The target was heme-binding protein 2 from Schistosoma, possibly a single domain of it. The site spanned two exposed strand edges, around target residues K117 to L123 and V70 to I72, together with a neighbouring helical patch.

Target sequence: MSIETAPYTVSKAWTQEKVELREYNSLRWVCAMSHESSMDKASKECFWKLFRYIGGKNAQKVKVPMTAPVTIESKPDNQSVMKRCFTMGFYIPEAFQSNPPAPTEDGVFIETRPAMKVYCCALNSA

Starting design, a 73-residue minibinder: NDDDNVVAELVLEVDSDDDDEILELLKDDEKLSFKFEFPGNPGGLTLEGIEKIMKNSDKLKKEFVEKLIKIFK

Here is the predicted structure of the unmutated complex.
């Protein structure tokens, strides 16, 4: 059994460059946010918050299957360029998309990401 | 075997279908919206792998922007 993956379509590909143009439908994600300045601490904080959520720390006390991909966004804080706003997201599986369980832990939230086009590049081991 | 070594994907979210508009956005790194995507597999996701990629995030974003500029010539 493969892990459930957020669905997309590929509208164009540049194989030599390992770039794709993808189209995502509007989908719900469960996200966790951290203002920790340390990447190690921020990623650990967010991961464990989301892991607890899918393990049953939600309003319905239900387990949610782990999915792919895990998304990470790190931006400078609006109030200070020295601070980072770190957000991690898990895709909500199709079975839960219409009514995802509400998070109960502070800093965990449901995000409805809009339909969008994205350019995507594969990253190899450094 | 480049595909055998893929550890993550870098995603640029775009709000335009116009190549010239996208090319102008690429010149201003601060307005670009990036996300990193880490593929799942059975057995889980490693925090060490995430940390290794994210420590290089600015370099990887710059390399991706340069690649896109060449594609859009």
């Amino acid at each position: 059994m493969s892990i459930e993956t957020a669905p997309y379509t590929v509208s164009k590909a540049w194989t030599q460059e390992k770039v794709e143009l993808r189209e995502y439908n509007s989908l719900r994600w469960v996200c966790a946010m951290s203002h920790e300045s340390s990447m190690d601490k921020a990623s650990k904080e967010c991961f464990w918050k989301l892991f607890r959520y899918i393990g049953g720390k939600n309003a319905q006390k239900v387990k949610v299957p782990m999915t792919a991909p895990v998304t990470i966004e790190s931006k400078p804080d609006n109030q200070s360029v020295m601070k980072r706003c770190f957000t991690m997201g898990f895709y909500i599986p199709e079975a839960f998309q219409s009514n995802p369980p509400a998070p109960t832990e502070d800093g965990v939230f449901i995000e409805t990401r809009p339909a969008m086009k994205v350019y995507c590049c594969a990253l190899n081991s450094a | 075997n480049d595909d055998d070594n893929v550890v993550a994907e870098l995603v640029l979210e775009v709000d335009s279908d116009d190549d010239d508009e996208i090319l102008e956005l690429l010149k201003d790194d601060e307005k670009l919206s990036f996300k990193f995507e880490f593929p799942g597999n059975p057995g889980g996701l490693t925090l060490e792998g995430i940390e290794k990629i994210m420590k290089n995030s600015d370099k990887l974003k710059k390399e991706f922007v340069e690649k896109l500029i060449k594609i859009f010539k």

Binder strand 1 paired with the first edge and strand 2 with the second, while helix 2 lay against surrounding side chains. All structures and binding effects described here, however plausible, were computed and not measured. Each candidate was made from the best design so far, called the parent, and substitutions always refer to the binder.

## Candidate 1: F34Y, E37G

Next to the parent, the F34Y/E37G variant was predicted to bind the target worse. Binder E37, on strand 2, had formed a salt bridge with target R22 and a hydrogen bond with target Y24. Glycine lost both and is also a poor strand former. Position 34 stayed peripheral, so E37G seemed the likelier cause.

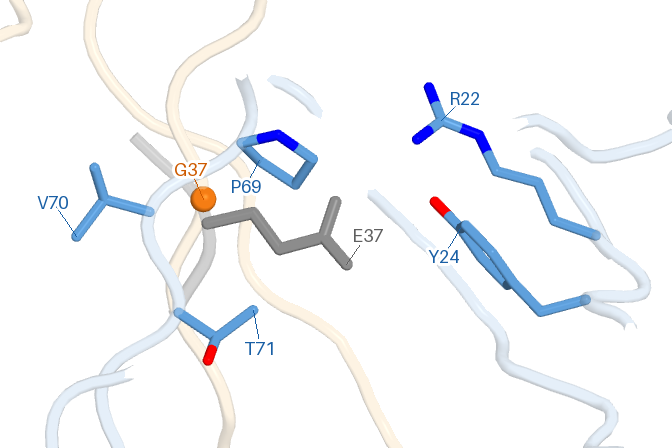
E37G near target R22, Y24 and P69, with the old side chain gray, the new one orange and target residues blue. In every panel, a dashed line is a polar contact in that particular model; a bond that most other predictions lack is treated as absent in the text.

## Candidate 2: S33D, F38L

The S33D/F38L variant looked, in the model, like a worse binder than the parent. On strand 2, D33 placed a negative charge near target E73, a plausible source of repulsion. L38 kept the phenylalanine's backbone bond to target V70 and its packing against target I72. The two effects could not be separated.

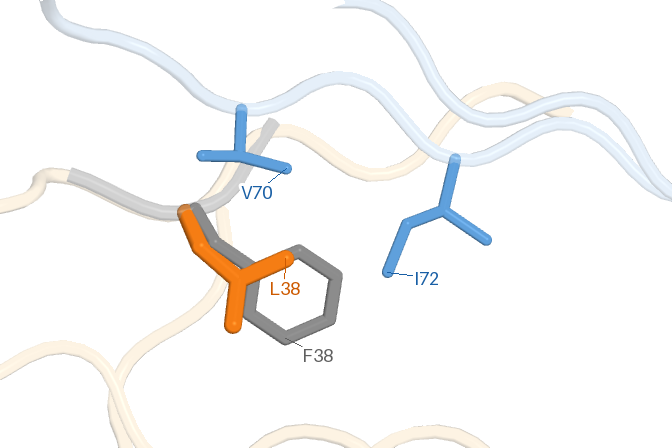
F38L beside target V70 and I72.

## Candidate 3: N41G, F72L

With N41G and F72L in place, the parent was predicted to be outperformed as a binder. Loop residue N41 had made no steady contact, whereas glycine brushed target I3, M66 and T67, perhaps letting the loop settle closer. On helix 2, L72 rested on target Y119 as phenylalanine had. Neither could be credited alone, and both were carried into the new parent.

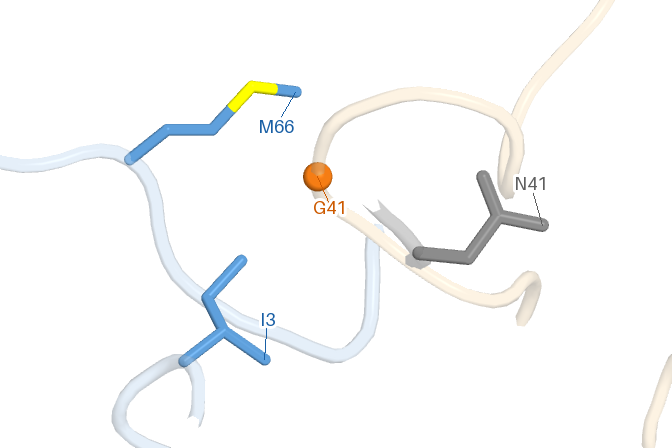
N41G near target I3 and M66, with the old binder laid onto the new pose.

## Candidate 4: D3A, E9D, V11F, L12G

Compared with the parent, the D3A/E9D/V11F/L12G variant was predicted to bind far worse. Position 3 remained out of contact, and on strand 1, D9 and F11 kept their predecessors' target partners. G12, however, lost the backbone bond to target Y119. A flexible glycine may have loosened the paired strand.

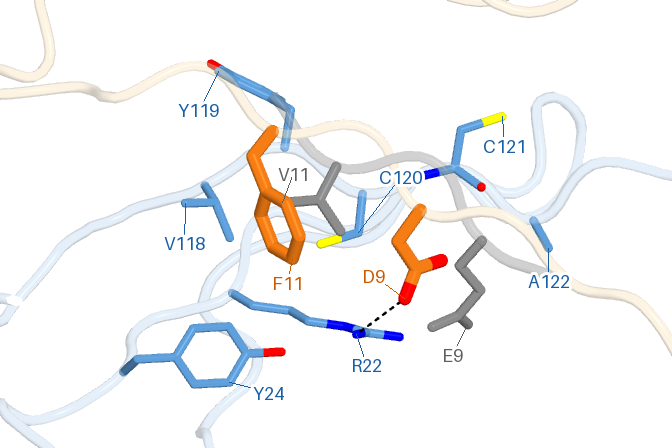
E9D and V11F near target R22, V118 and C120.

## Candidate 5: F36Q, F64Y

The F36Q/F64Y variant looked like a far worse binder than the parent in the prediction. Q36 kept strand 2 bonded to target I72 but no longer covered target L123. On helix 2, Y64 hydrogen-bonded to the backbone of target Y119 and C120 but stopped packing against C120. Added polarity probably suited these greasy surfaces poorly.

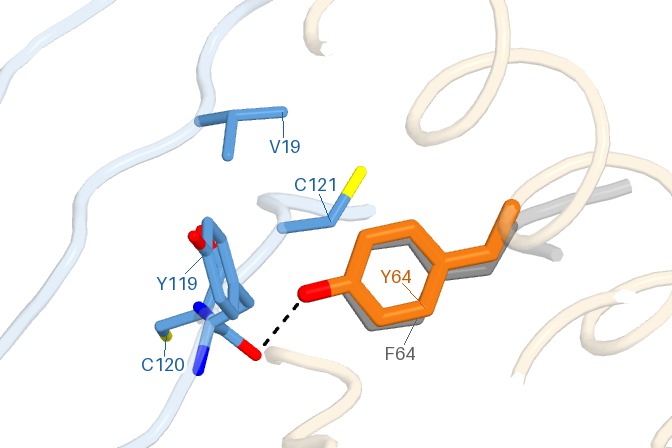
F64Y among target V19, Y119, C120 and C121.

## Candidate 6: E9L, M54E

Had E9L and M54E gone ahead, the parent would have been roughly matched in predicted binding. L9 exchanged the salt bridge to target R22 and contact with C120 for packing on target A122. On helix 2, E54 left target I72 but stayed against M39 and bonded to its backbone. Gains and losses may have cancelled, and the parent was kept.

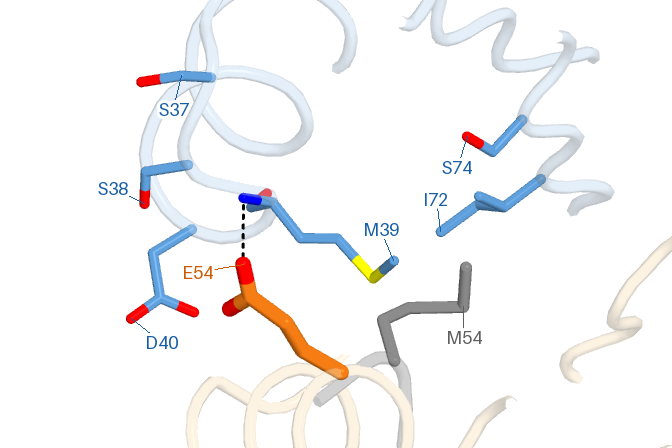
M54E near target M39, D40 and I72.

## Candidate 7: D2N, D29L, M54Y, K73Q

Next to the parent, the D2N/D29L/M54Y/K73Q variant was predicted to bind better. Y54 preserved methionine's packing on target M39 and I72, reached target S74, and hydrogen-bonded to the I72 backbone. A ring with a polar tip suits such a mix of hydrophobic side chains and exposed backbone. The other three positions, all in loops, had no steady target contact, making M54Y the likeliest contributor, though it was not isolated. All four were carried forward.

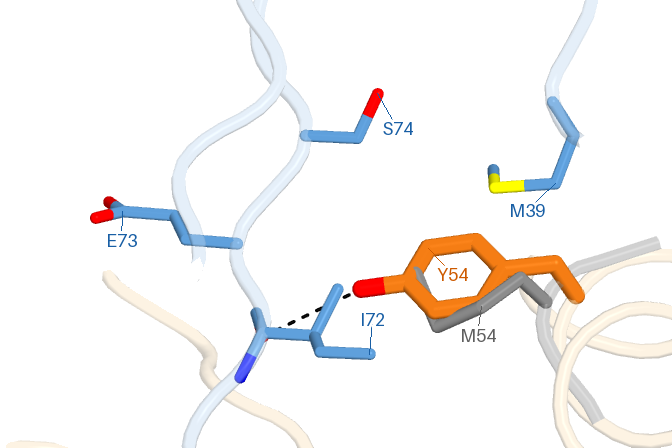
M54Y beside target M39, I72 and S74.

## Candidate 8: L10E, K67R

The L10E/K67R variant was modelled as a worse binder than the parent. E10 kept the backbone bond to target C121 but set a carboxylate against hydrophobic target L123, a likely cost. On helix 2, R67 retained lysine's contacts with target E17 and V19 and added C121. Binder Y54 also lost its hydrogen bond.

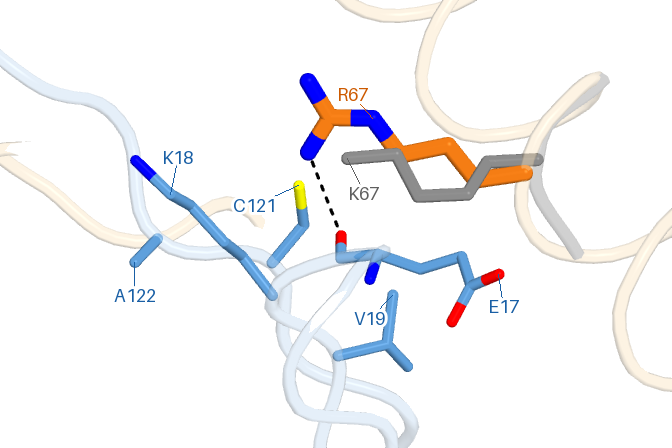
K67R near target E17, V19 and C121.

## Candidate 9: A8I, L10A, F36L, E37D

With A8I, L10A, F36L and E37D installed, the parent was expected to remain the better binder. Around target L123, I8 gained packing, A10 kept contact with a smaller side chain, and L36 lost it. D37 no longer bridged to target R22, presumably because aspartate is shorter. The one gain apparently did not cover the losses.

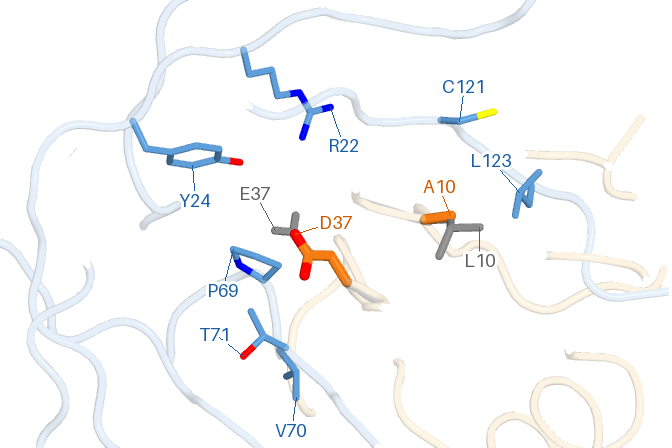
E37D and L10A with target R22, P69, C121 and L123.

## Candidate 10: L12E, E37V, P42E, I53K

Against the parent, the L12E/E37V/P42E/I53K variant was predicted to bind far worse. No reliable complex emerged, so only the old contacts offered clues. L12 had paired with target Y119, E37 had bridged to target R22, and loop residue P42 had nestled against target M66, V70 and F90. I53 had only grazed target L123. Introducing three charges while removing that bridge may have disturbed the interface or the fold.

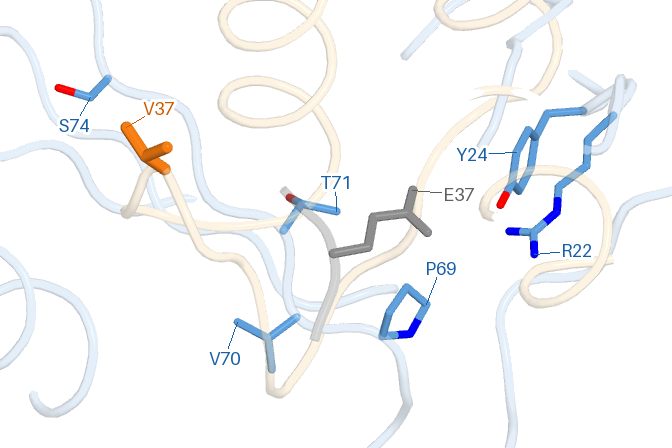
E37V near target R22, Y24 and P69, with the variant laid onto the earlier design's pose.

## Candidate 11: A8V, L12V, D17E, F38L

The A8V/L12V/D17E/F38L variant looked, by computation, like a far worse binder than the parent. V8 bonded to the backbone of target C121 instead of L123, and V12 lost its bond to target Y119, suggesting that strand 1 had slipped out of register. The binder's loop lost its salt bridge from position 17 to target K117. L38 kept the old contacts.

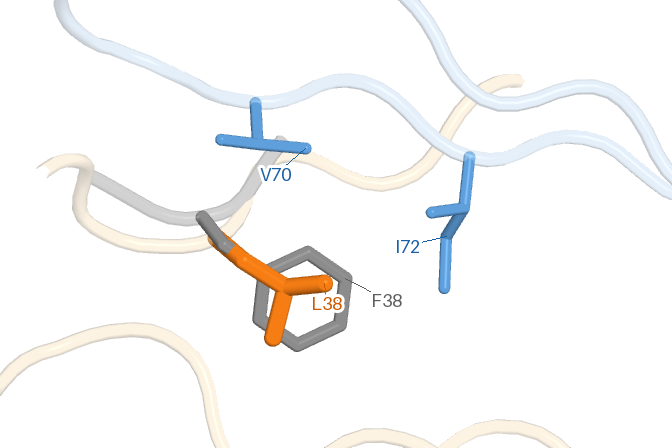
F38L with target V70 and I72.

## Candidate 12: D3N, E13Y, F34H, F64W

Had D3N, E13Y, F34H and F64W gone ahead, the parent would have been by far the better predicted binder. The variant could not be placed with confidence. Positions 3 and 34 had made little or no contact, but E13 had lain against target M116 and V118, and F64 against target Y119 to C121. Larger rings may have crowded these sites.

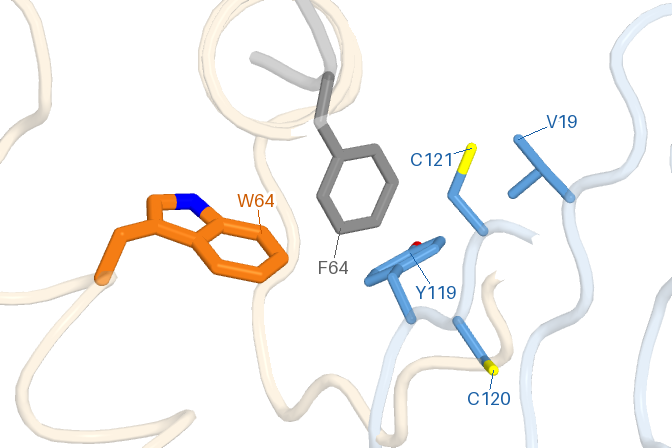
F64W near target Y119, C120 and C121, with the variant laid onto the earlier design's pose.

## Candidate 13: E9M, V14I, F36Q, F64W

Next to the parent, the E9M/V14I/F36Q/F64W variant was predicted to bind far worse. Its placement was uncertain too. E9 had bridged to target R22, and V14 had contacted target K117 and Y119. Positions 36 and 64, also changed together in candidate 5, were the stronger suspects, since both phenylalanines covered the target's Y119 to L123 stretch.

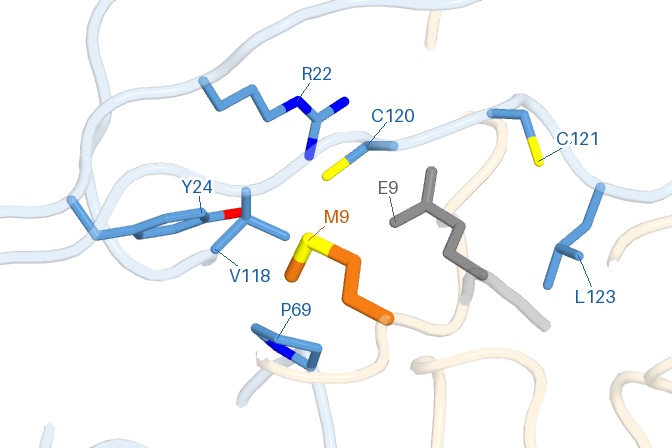
E9M near target R22, V118 and C120.

## Candidate 14: L10K, F36L, F64L, L68N

The L10K/F36L/F64L/L68N variant was modelled as a far worse binder than the parent. There was no dependable pose to inspect. L10 and F36 had flanked target L123, while F64 and L68 had rested on target Y119. Shrinking both rings and making both leucines polar probably dismantled this hydrophobic cluster.

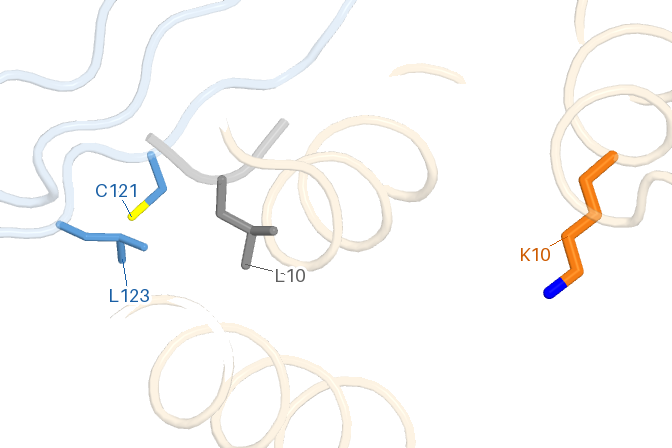
L10K beside target C121 and L123, with the variant laid onto the earlier design's pose.

## Candidate 15: V14Y, F34W

With V14Y and F34W in place, the parent was expected to stay the better binder. Y14, just past strand 1, kept the backbone bond to target K117 and packing on Y119, but no longer packed against K117. Binder D17 also lost its salt bridge to that lysine, perhaps displaced by the ring. W34 remained peripheral.

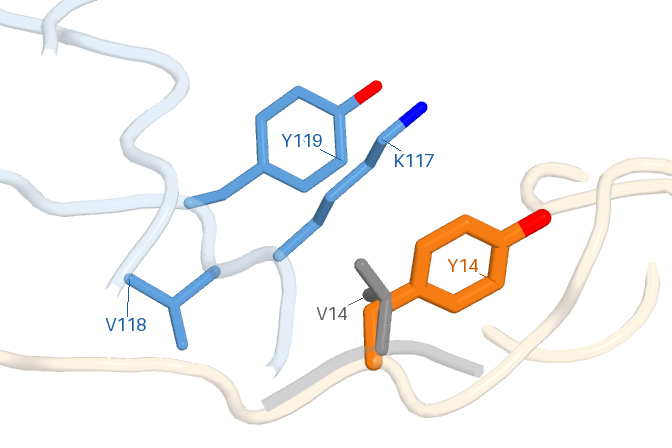
V14Y beside target K117, V118 and Y119.

## Candidate 16: G41N, L72F

Relative to the parent, the G41N/L72F variant was predicted to bind worse. N41 packed against target I3, which glycine had only brushed, and F72 still met target Y119. These contacts did not explain the decline. Still, this reversal of candidate 3 supported the G41/L72 pair in a second background.

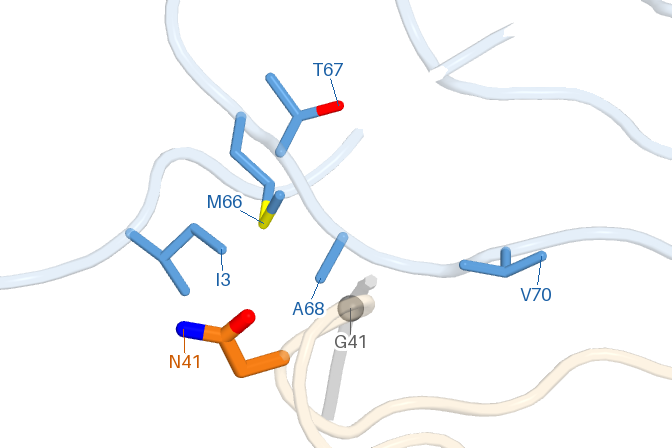
G41N near target I3, T67, A68 and V70.

## Candidate 17: D3Y, E13A, E37Q, F38N

The D3Y/E13A/E37Q/F38N variant looked like a far worse binder than the parent in the model. The binder shifted on the target. Y3 made no steady contact, and A13 only grazed target M116 and V118. Q37 lost the salt bridge to target R22, and N38 lost both target V70 and I72, suggesting that strand 2 had partly come away.

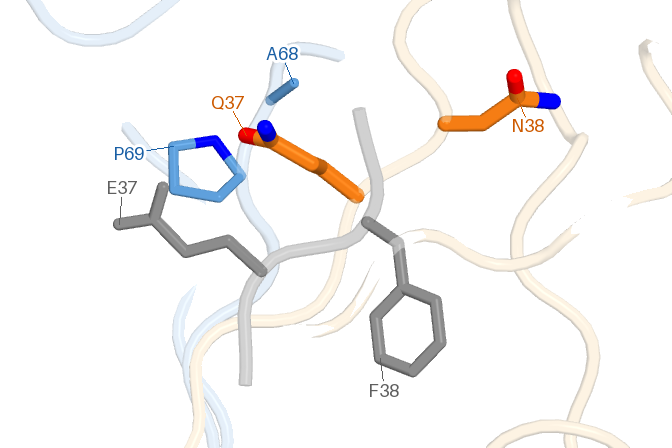
E37Q and F38N near target A68 and P69, with the old binder laid onto the new pose.

## Candidate 18: E9V, F38I

Had E9V and F38I gone ahead, the parent would have been about matched in predicted binding. V9 gave up the bridge to target R22 but still touched C120. I38 kept the backbone bond to target V70 without packing on I72. Both β-branched residues favor strands, which may have offset the losses. The parent was kept.

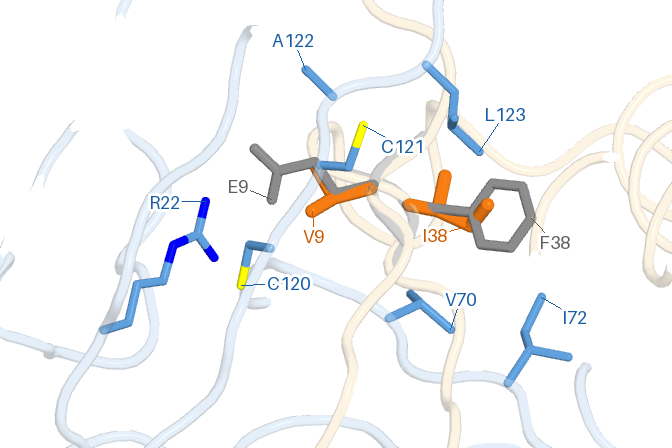
E9V and F38I with target R22, V70, I72 and C120.

## The final design

Candidate 7 was the best overall, carrying D2N, D29L, N41G, M54Y, F72L and K73Q. It had a confidently modelled interface and was predicted to bind far better than the starting design.

Final sequence: NNDDNVVAELVLEVDSDDDDEILELLKDLEKLSFKFEFPGGPGGLTLEGIEKIYKNSDKLKKEFVEKLIKILQ

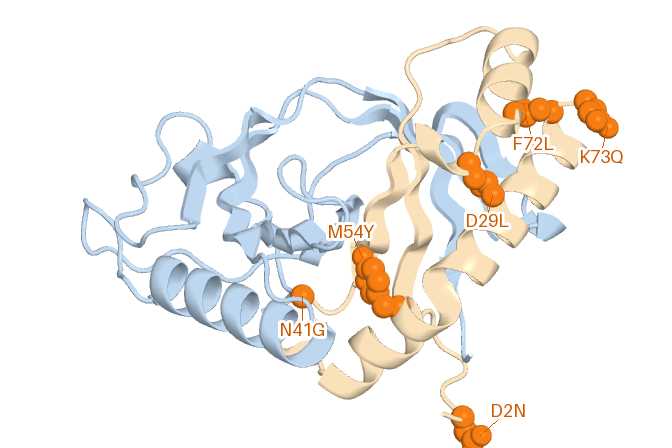
The final complex, with the target pale blue, the binder pale orange and side chains differing from the start as orange spheres.

## What the target wanted

The predictions favored backbone pairing along both target edges: binder residues 7, 8, 10, 12 and 14 with target K117 to L123, and binder 36 and 38 with target I72 and V70. Around these, they favored hydrophobic cover from binder L10 and F36 on target L123, and from binder F64, L68 and L72 on target Y119. Every candidate that replaced L10, L12, F36 or F64 fared worse, though always alongside other substitutions.

They also favored glutamate at binder 37 for target R22, D17 with a compact V14 for target K117, the G41/L72 pair, and probably tyrosine at 54 for target M39, I72 and S74. Binder position 9 tolerated leucine or valine, so its salt bridge appeared dispensable, and position 38 tolerated isoleucine.

The changes they suggested avoiding were glycine within the paired strands, charged or polar side chains in the hydrophobic cluster, bulkier rings at binder 14 or 64, and negative charge beside target E73.